# A minibinder at the active-site face of thioredoxin

The target is thioredoxin from *Candidatus* Onthovivens merdipullorum: MLLHLEKGQNFKDLIKNGVVLVDFFATWCGPCKMLSPELEKLAEKRTDINVLKVDIDEFEEIAAEYNIRVVPTLILFKDGANLSVSTGFKPLPSLEKFVDTAF

The starting design is an 86-residue minibinder: MSREERKRRLKRRIRRIRREVKRRHPEVREFLEEYEEGFERNLDALLDLQFDNNPGKSDREILREYIENNFGLDDETIEALLEALQ

Predicted structure:
Amino acid sequence: MLLHLEKGQNFKDLIKNGVVLVDFFATWCGPCKMLSPELEKLAEKRTDINVLKVDIDEFEEIAAEYNIRVVPTLILFKDGANLSVSTGFKPLPSLEKFVDTAF
Amino acid sequence: MSREERKRRLKRRIRRIRREVKRRHPEVREFLEEYEEGFERNLDALLDLQFDNNPGKSDREILREYIENNFGLDDETIEALLEALQ
């Protein structure tokens, strides 16, 4: 499933269970635009993960907490624990390899 | 060479790479022009992150990763760009 973080939702609650791939993005970011359809394909193909998109300009406090310095930044969580971080564009095969490290 | 001088040289080379991608791949020209400010906005922090995390990485490796991470081009196309811009 792919979700966008909305105001009023609790980020920590959304990442605390299972495997969650978080995409920190910005609307001014070209590679983020390229990444979005690849994440949609991943979420369709992989029912064992959730994808959570976070706009760093809308959620500046969360971006600061995770020290997001560039976009896109992908963070892979397993049961609330930060397992891996990746920056830049990834096509679907590379996204699959990245999330497989949680299993 | 100082870290700041290295960063300035890499930025110039990256800007040259972006121009060459637009010339060789006119199908993405509008996309690159639309997001040009965003590419610049990310550039300084992106290089600092490379320097902080990968102190032994060569300029060529940094440029190669830049092309891959920002344009999603395959290895053969990346190598051709790097060769043409040496």

The site comprises the target's Thr27–Cys29 loop, helical residues Gly30, Pro31, Lys33 and Met34, the Arg69–Val71 loop, and Thr87–Phe89. The binder meets it with its second and third helices. All structures are computed, and every binding outcome is a prediction drawn from a modeled interface, not a measurement. Each variant is made from, and compared with, the baseline: the best design so far.

## Helices 2 and 3 across the site

If D48L and F71Y are made together, the binder is predicted to bind far worse. In the baseline, Asp48 grazes the target's Arg69 and Phe71 its Met34. The variant has no reliable placement on the target, and either the lost charge or the added hydroxyl could be responsible.

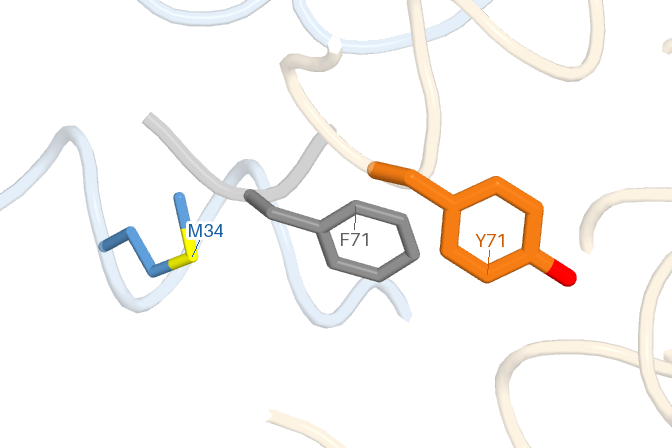
F71Y beside the target's Met34, with the old side chain gray, the new one orange and target residues blue. These views use one predicted model apiece and draw its polar contacts as dashes; the text counts only contacts that most of the models share.

The pairing of R41E and D48E is flagged for a steep drop in predicted affinity. The binder's Arg41 normally rests against the target's Trp28, and glutamate reverses its charge, whereas D48E only lengthens an acid. No convincing complex emerges, and the two effects cannot be separated here.

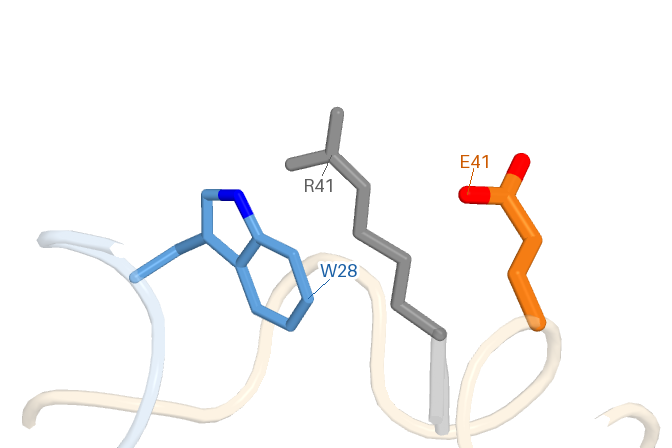
R41E near the target's Trp28, overlaid on the baseline pose.

In silico, the affinity of the G38F and N69Y variant declines sharply. The binder's Gly38 lies just beside the target's Trp28, while its Asn69 packs against Gly88 and forms a backbone-to-backbone hydrogen bond with Phe89. Either new ring might crowd these close approaches, but the variant's pose is too uncertain to tell.

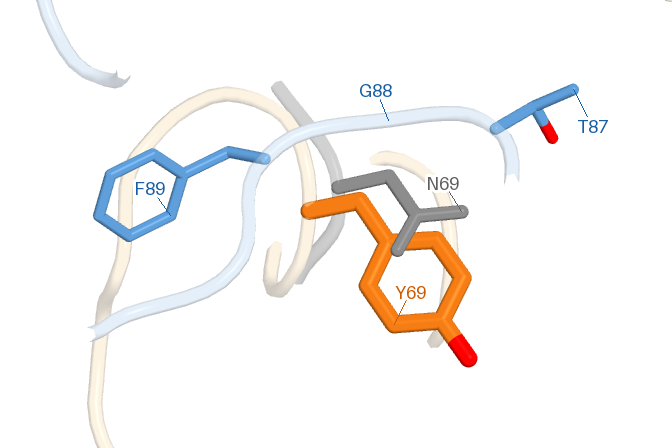
N69Y with the target's Thr87, Gly88 and Phe89, overlaid on the baseline pose.

## Helix 2 at Trp28 and the Arg69–Val71 loop

In the R41E variant, the modeled bond with the target is much weaker than in the baseline. This edit alone is therefore enough to unsettle the complex. Arginine can lay its flat, positive end against a tryptophan ring, an interaction that glutamate cannot offer the target's Trp28.

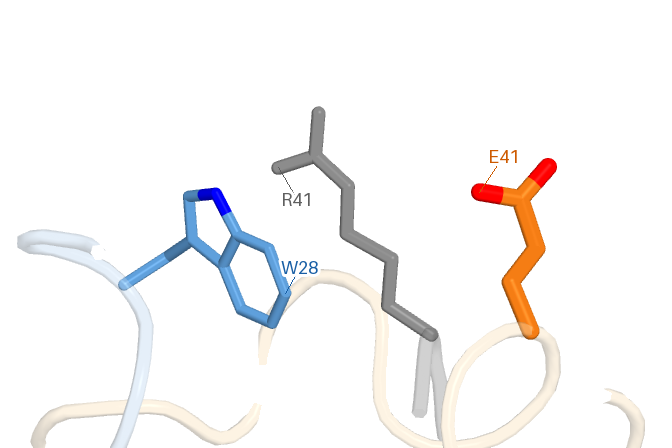
R41E and the target's Trp28, superimposed on the baseline pose.

Combining R41E with R60D greatly weakens predicted binding. Arg60, on the binder's third helix, has no lasting contact with the target. The pose is again uncertain, as with R41E alone, so little can be learned about position 60.

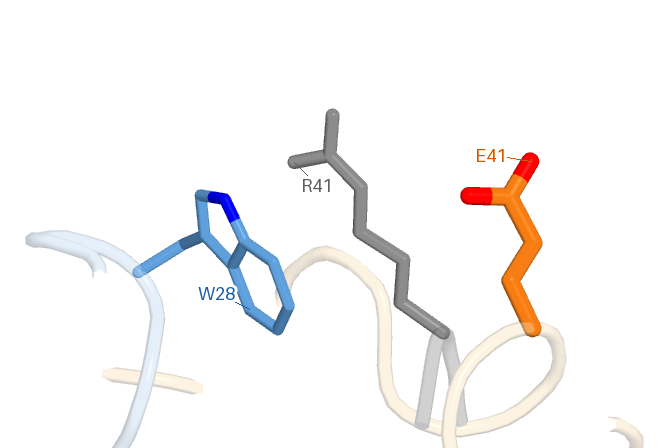
The R41E edit beside the target's Trp28, laid onto the baseline pose.

If N42Y is made, binding is expected to be far poorer. The binder's Asn42 packs against the target's Val70 and hydrogen-bonds to the backbone of Val71. The variant finds no dependable pose, perhaps because a rigid ring cannot present a polar group where the amide did.

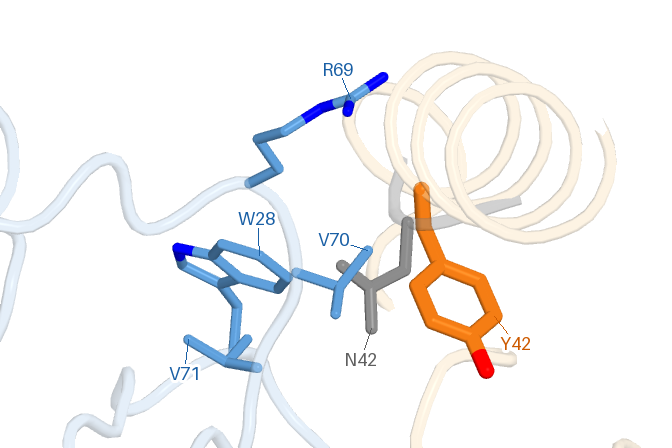
N42Y with the target's Trp28, Arg69, Val70 and Val71, overlaid on the baseline pose.

For R41D, the affinity forecast points sharply down, and the binding mode is unresolved. Aspartate repeats glutamate's charge reversal with even less reach toward the target's Trp28.

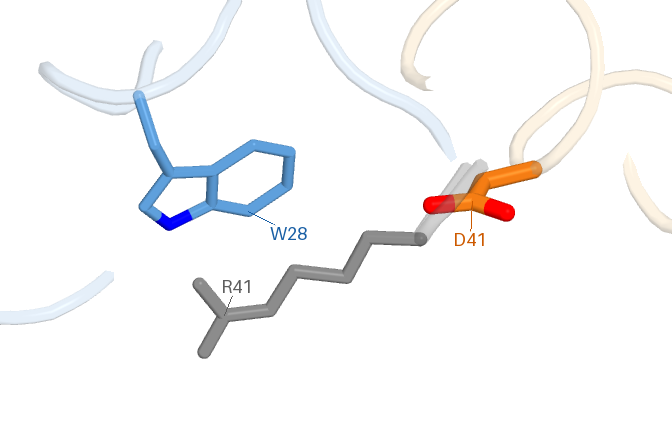
R41D beside the target's Trp28.

The computed affinity of the R41S variant falls far below the baseline's, with no trustworthy pose. Serine is small and neutral, so an unwelcome negative charge cannot be the whole explanation at position 41. Losing arginine's contact with the target's Trp28 probably matters in itself.

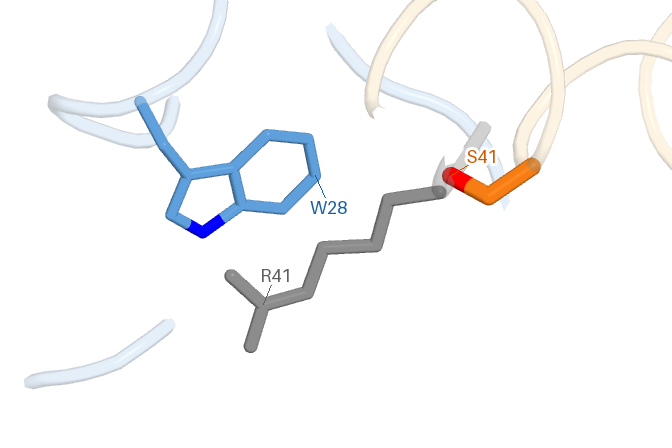
R41S beside the target's Trp28.

With G38R and L49F, the predicted association is much weaker. Both edits add bulk to the binder, one at the glycine next to the target's Trp28, the other at a leucine packed against its Arg69 and Val70. Without a credible complex, neither can be singled out.

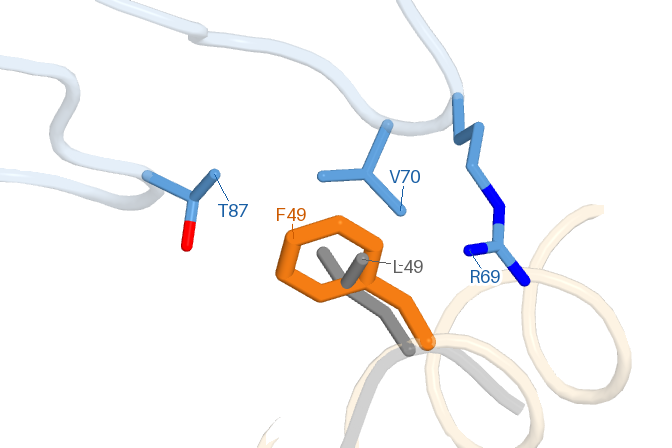
L49F with the target's Arg69, Val70 and Thr87, overlaid on the baseline pose.

## The end of helix 3 near Met34

F71S severely weakens modeled binding and leaves the pose undetermined. The binder's Phe71 only brushes the target's Met34, which hardly explains so large a loss. The ring may help hold the binder's own helices in place, a role that could also be disturbed by the hydroxyl of the earlier F71Y.

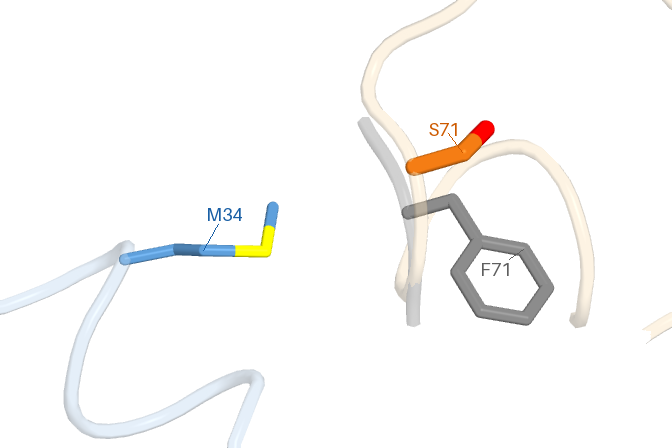
F71S near the target's Met34, overlaid on the baseline pose.

If D48E and G72Q are introduced, the binder is predicted to bind much less well, with no settled placement. Asp48 makes only glancing contact with the target's Arg69, as does Gly72 with its Met34 and Phe89. The binder's loop may need glycine's flexibility, but neither edit is tested alone.

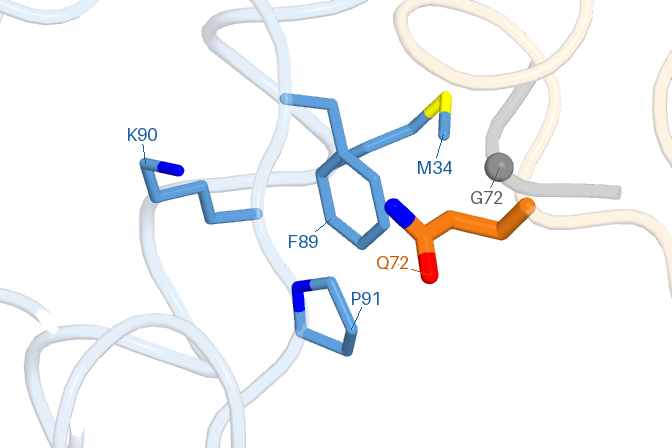
G72Q with the target's Met34, Phe89, Lys90 and Pro91, overlaid on the baseline pose.

## The contact face of helix 2

R41L registers a large fall in predicted affinity and yields no reliable complex. Leucine could in principle offer the target's Trp28 a nonpolar surface, yet it fares like the acids and serine. Together, these variants suggest that position 41 needs arginine's length, its positive charge, or both.

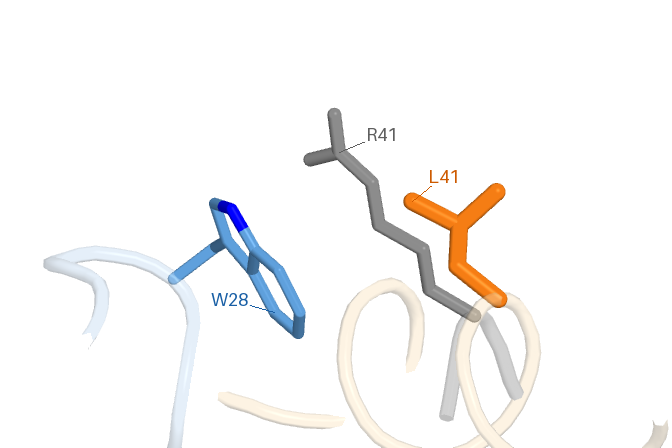
R41L beside the target's Trp28, overlaid on the baseline pose.

In silico, L49F on its own lowers affinity greatly, although a pose is retained. The binder's Leu49 packs against the target's Arg69 and Val70; phenylalanine keeps Val70 but exchanges Arg69 for Thr87. The smaller, branched side chain apparently fits this loop better. The starting design remains the baseline.

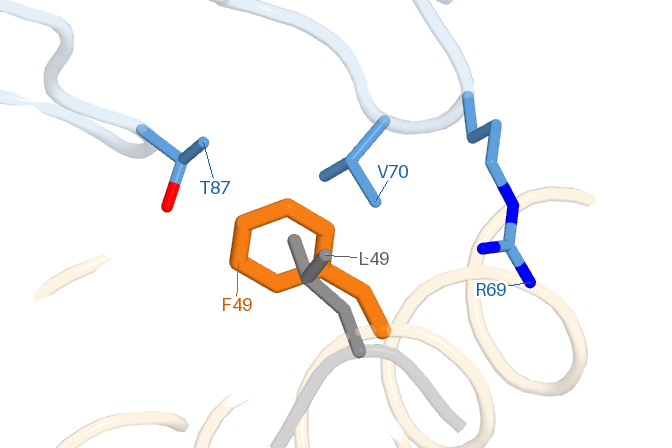
L49F with the target's Arg69, Val70 and Thr87.

In the F39Y variant, the bond with the target is predicted to be stronger than in the baseline. The binder's Phe39 packs against the target's Pro31, and tyrosine keeps that contact while adding Gly30. Aromatic rings sit well on proline, and the hydroxyl plausibly extends coverage of the start of this helix. F39Y is carried forward into the new baseline.

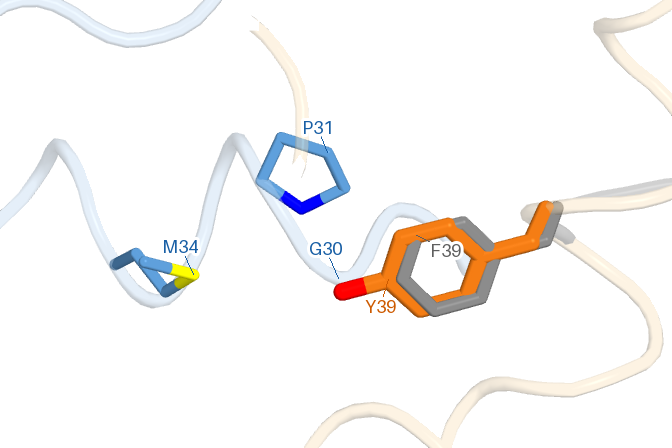
F39Y with the target's Gly30, Pro31 and Met34.

Together, N42Q and E68R greatly strengthen predicted binding. The binder's Gln42 preserves the hydrogen bond to the target's Val71 backbone and packs against Trp28, Val70 and Val71. Unlike tyrosine, it keeps a flexible amide while gaining reach. Position 68 only skims the target's Phe89, before and after. The contacts point toward N42Q, but no variant isolates it, and E68R might contribute through charge. Both edits join the baseline.

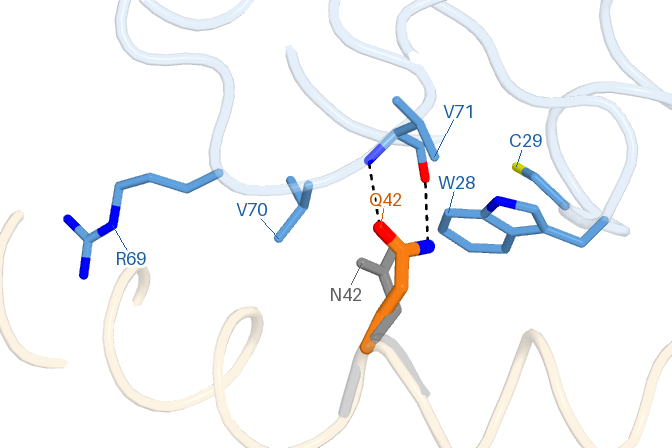
N42Q with the target's Trp28, Cys29, Arg69, Val70 and Val71.

## The binder's amino terminus

If M1P is made, the binder is expected to bind about equally well. Neither methionine nor proline at this position makes sustained contact with the target, so the edit probably has little to influence. The baseline keeps Met1.

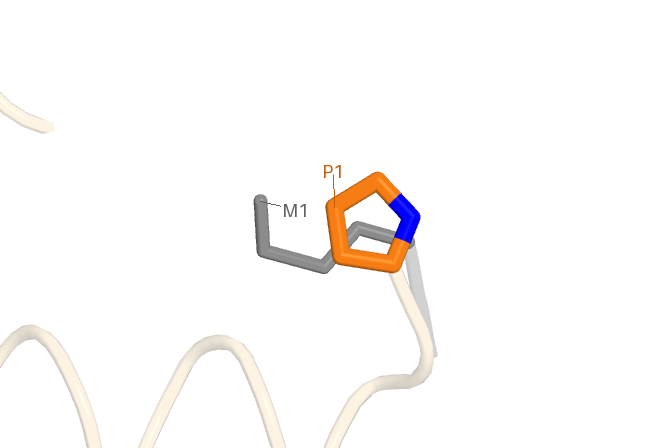
M1P, with no target residue close enough to be drawn.

## What the site asks of a binder

The best design carries F39Y, N42Q and E68R. It has a confidently modeled interface and is predicted to bind far better than the starting design.

Its sequence is: MSREERKRRLKRRIRRIRREVKRRHPEVREFLEEYEEGYERQLDALLDLQFDNNPGKSDREILREYIRNNFGLDDETIEALLEALQ

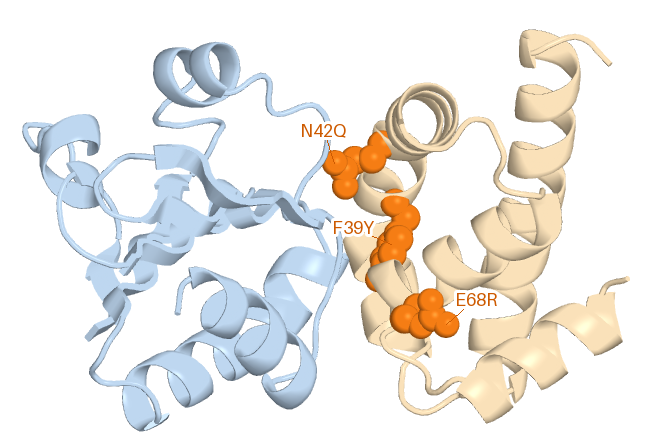
The final complex, with the target pale blue, the binder pale orange and side chains that differ from the start as orange spheres.

The predictions favor a row of aromatic binder residues over the target's Trp28–Met34 stretch: Phe31, Tyr35 and Tyr39, with tyrosine preferred to phenylalanine at 39. They favor arginine at 41 against Trp28, and a flexible amide at 42 that bonds to the Val71 backbone, best realized as glutamine in the design that also carries Arg68.

At the target's Arg69 and Val70, the binder's Leu49 packs against both, Leu46 adds contact with Val70, and Asp52 forms a salt bridge with Arg69. On the binder's third helix, Asn69 pairs its backbone with that of the target's Phe89, and Asn70 rests on Pro31. Of these, only position 49 is tested alone.

The predictions argue against acids, serine or leucine at 41, tyrosine at 42, phenylalanine at 49, and serine at 71, despite that position's light contact. Changes at 38, 48, 69 and 72 appear only in poorly ranked pairs, so they warrant caution without being individually ruled out.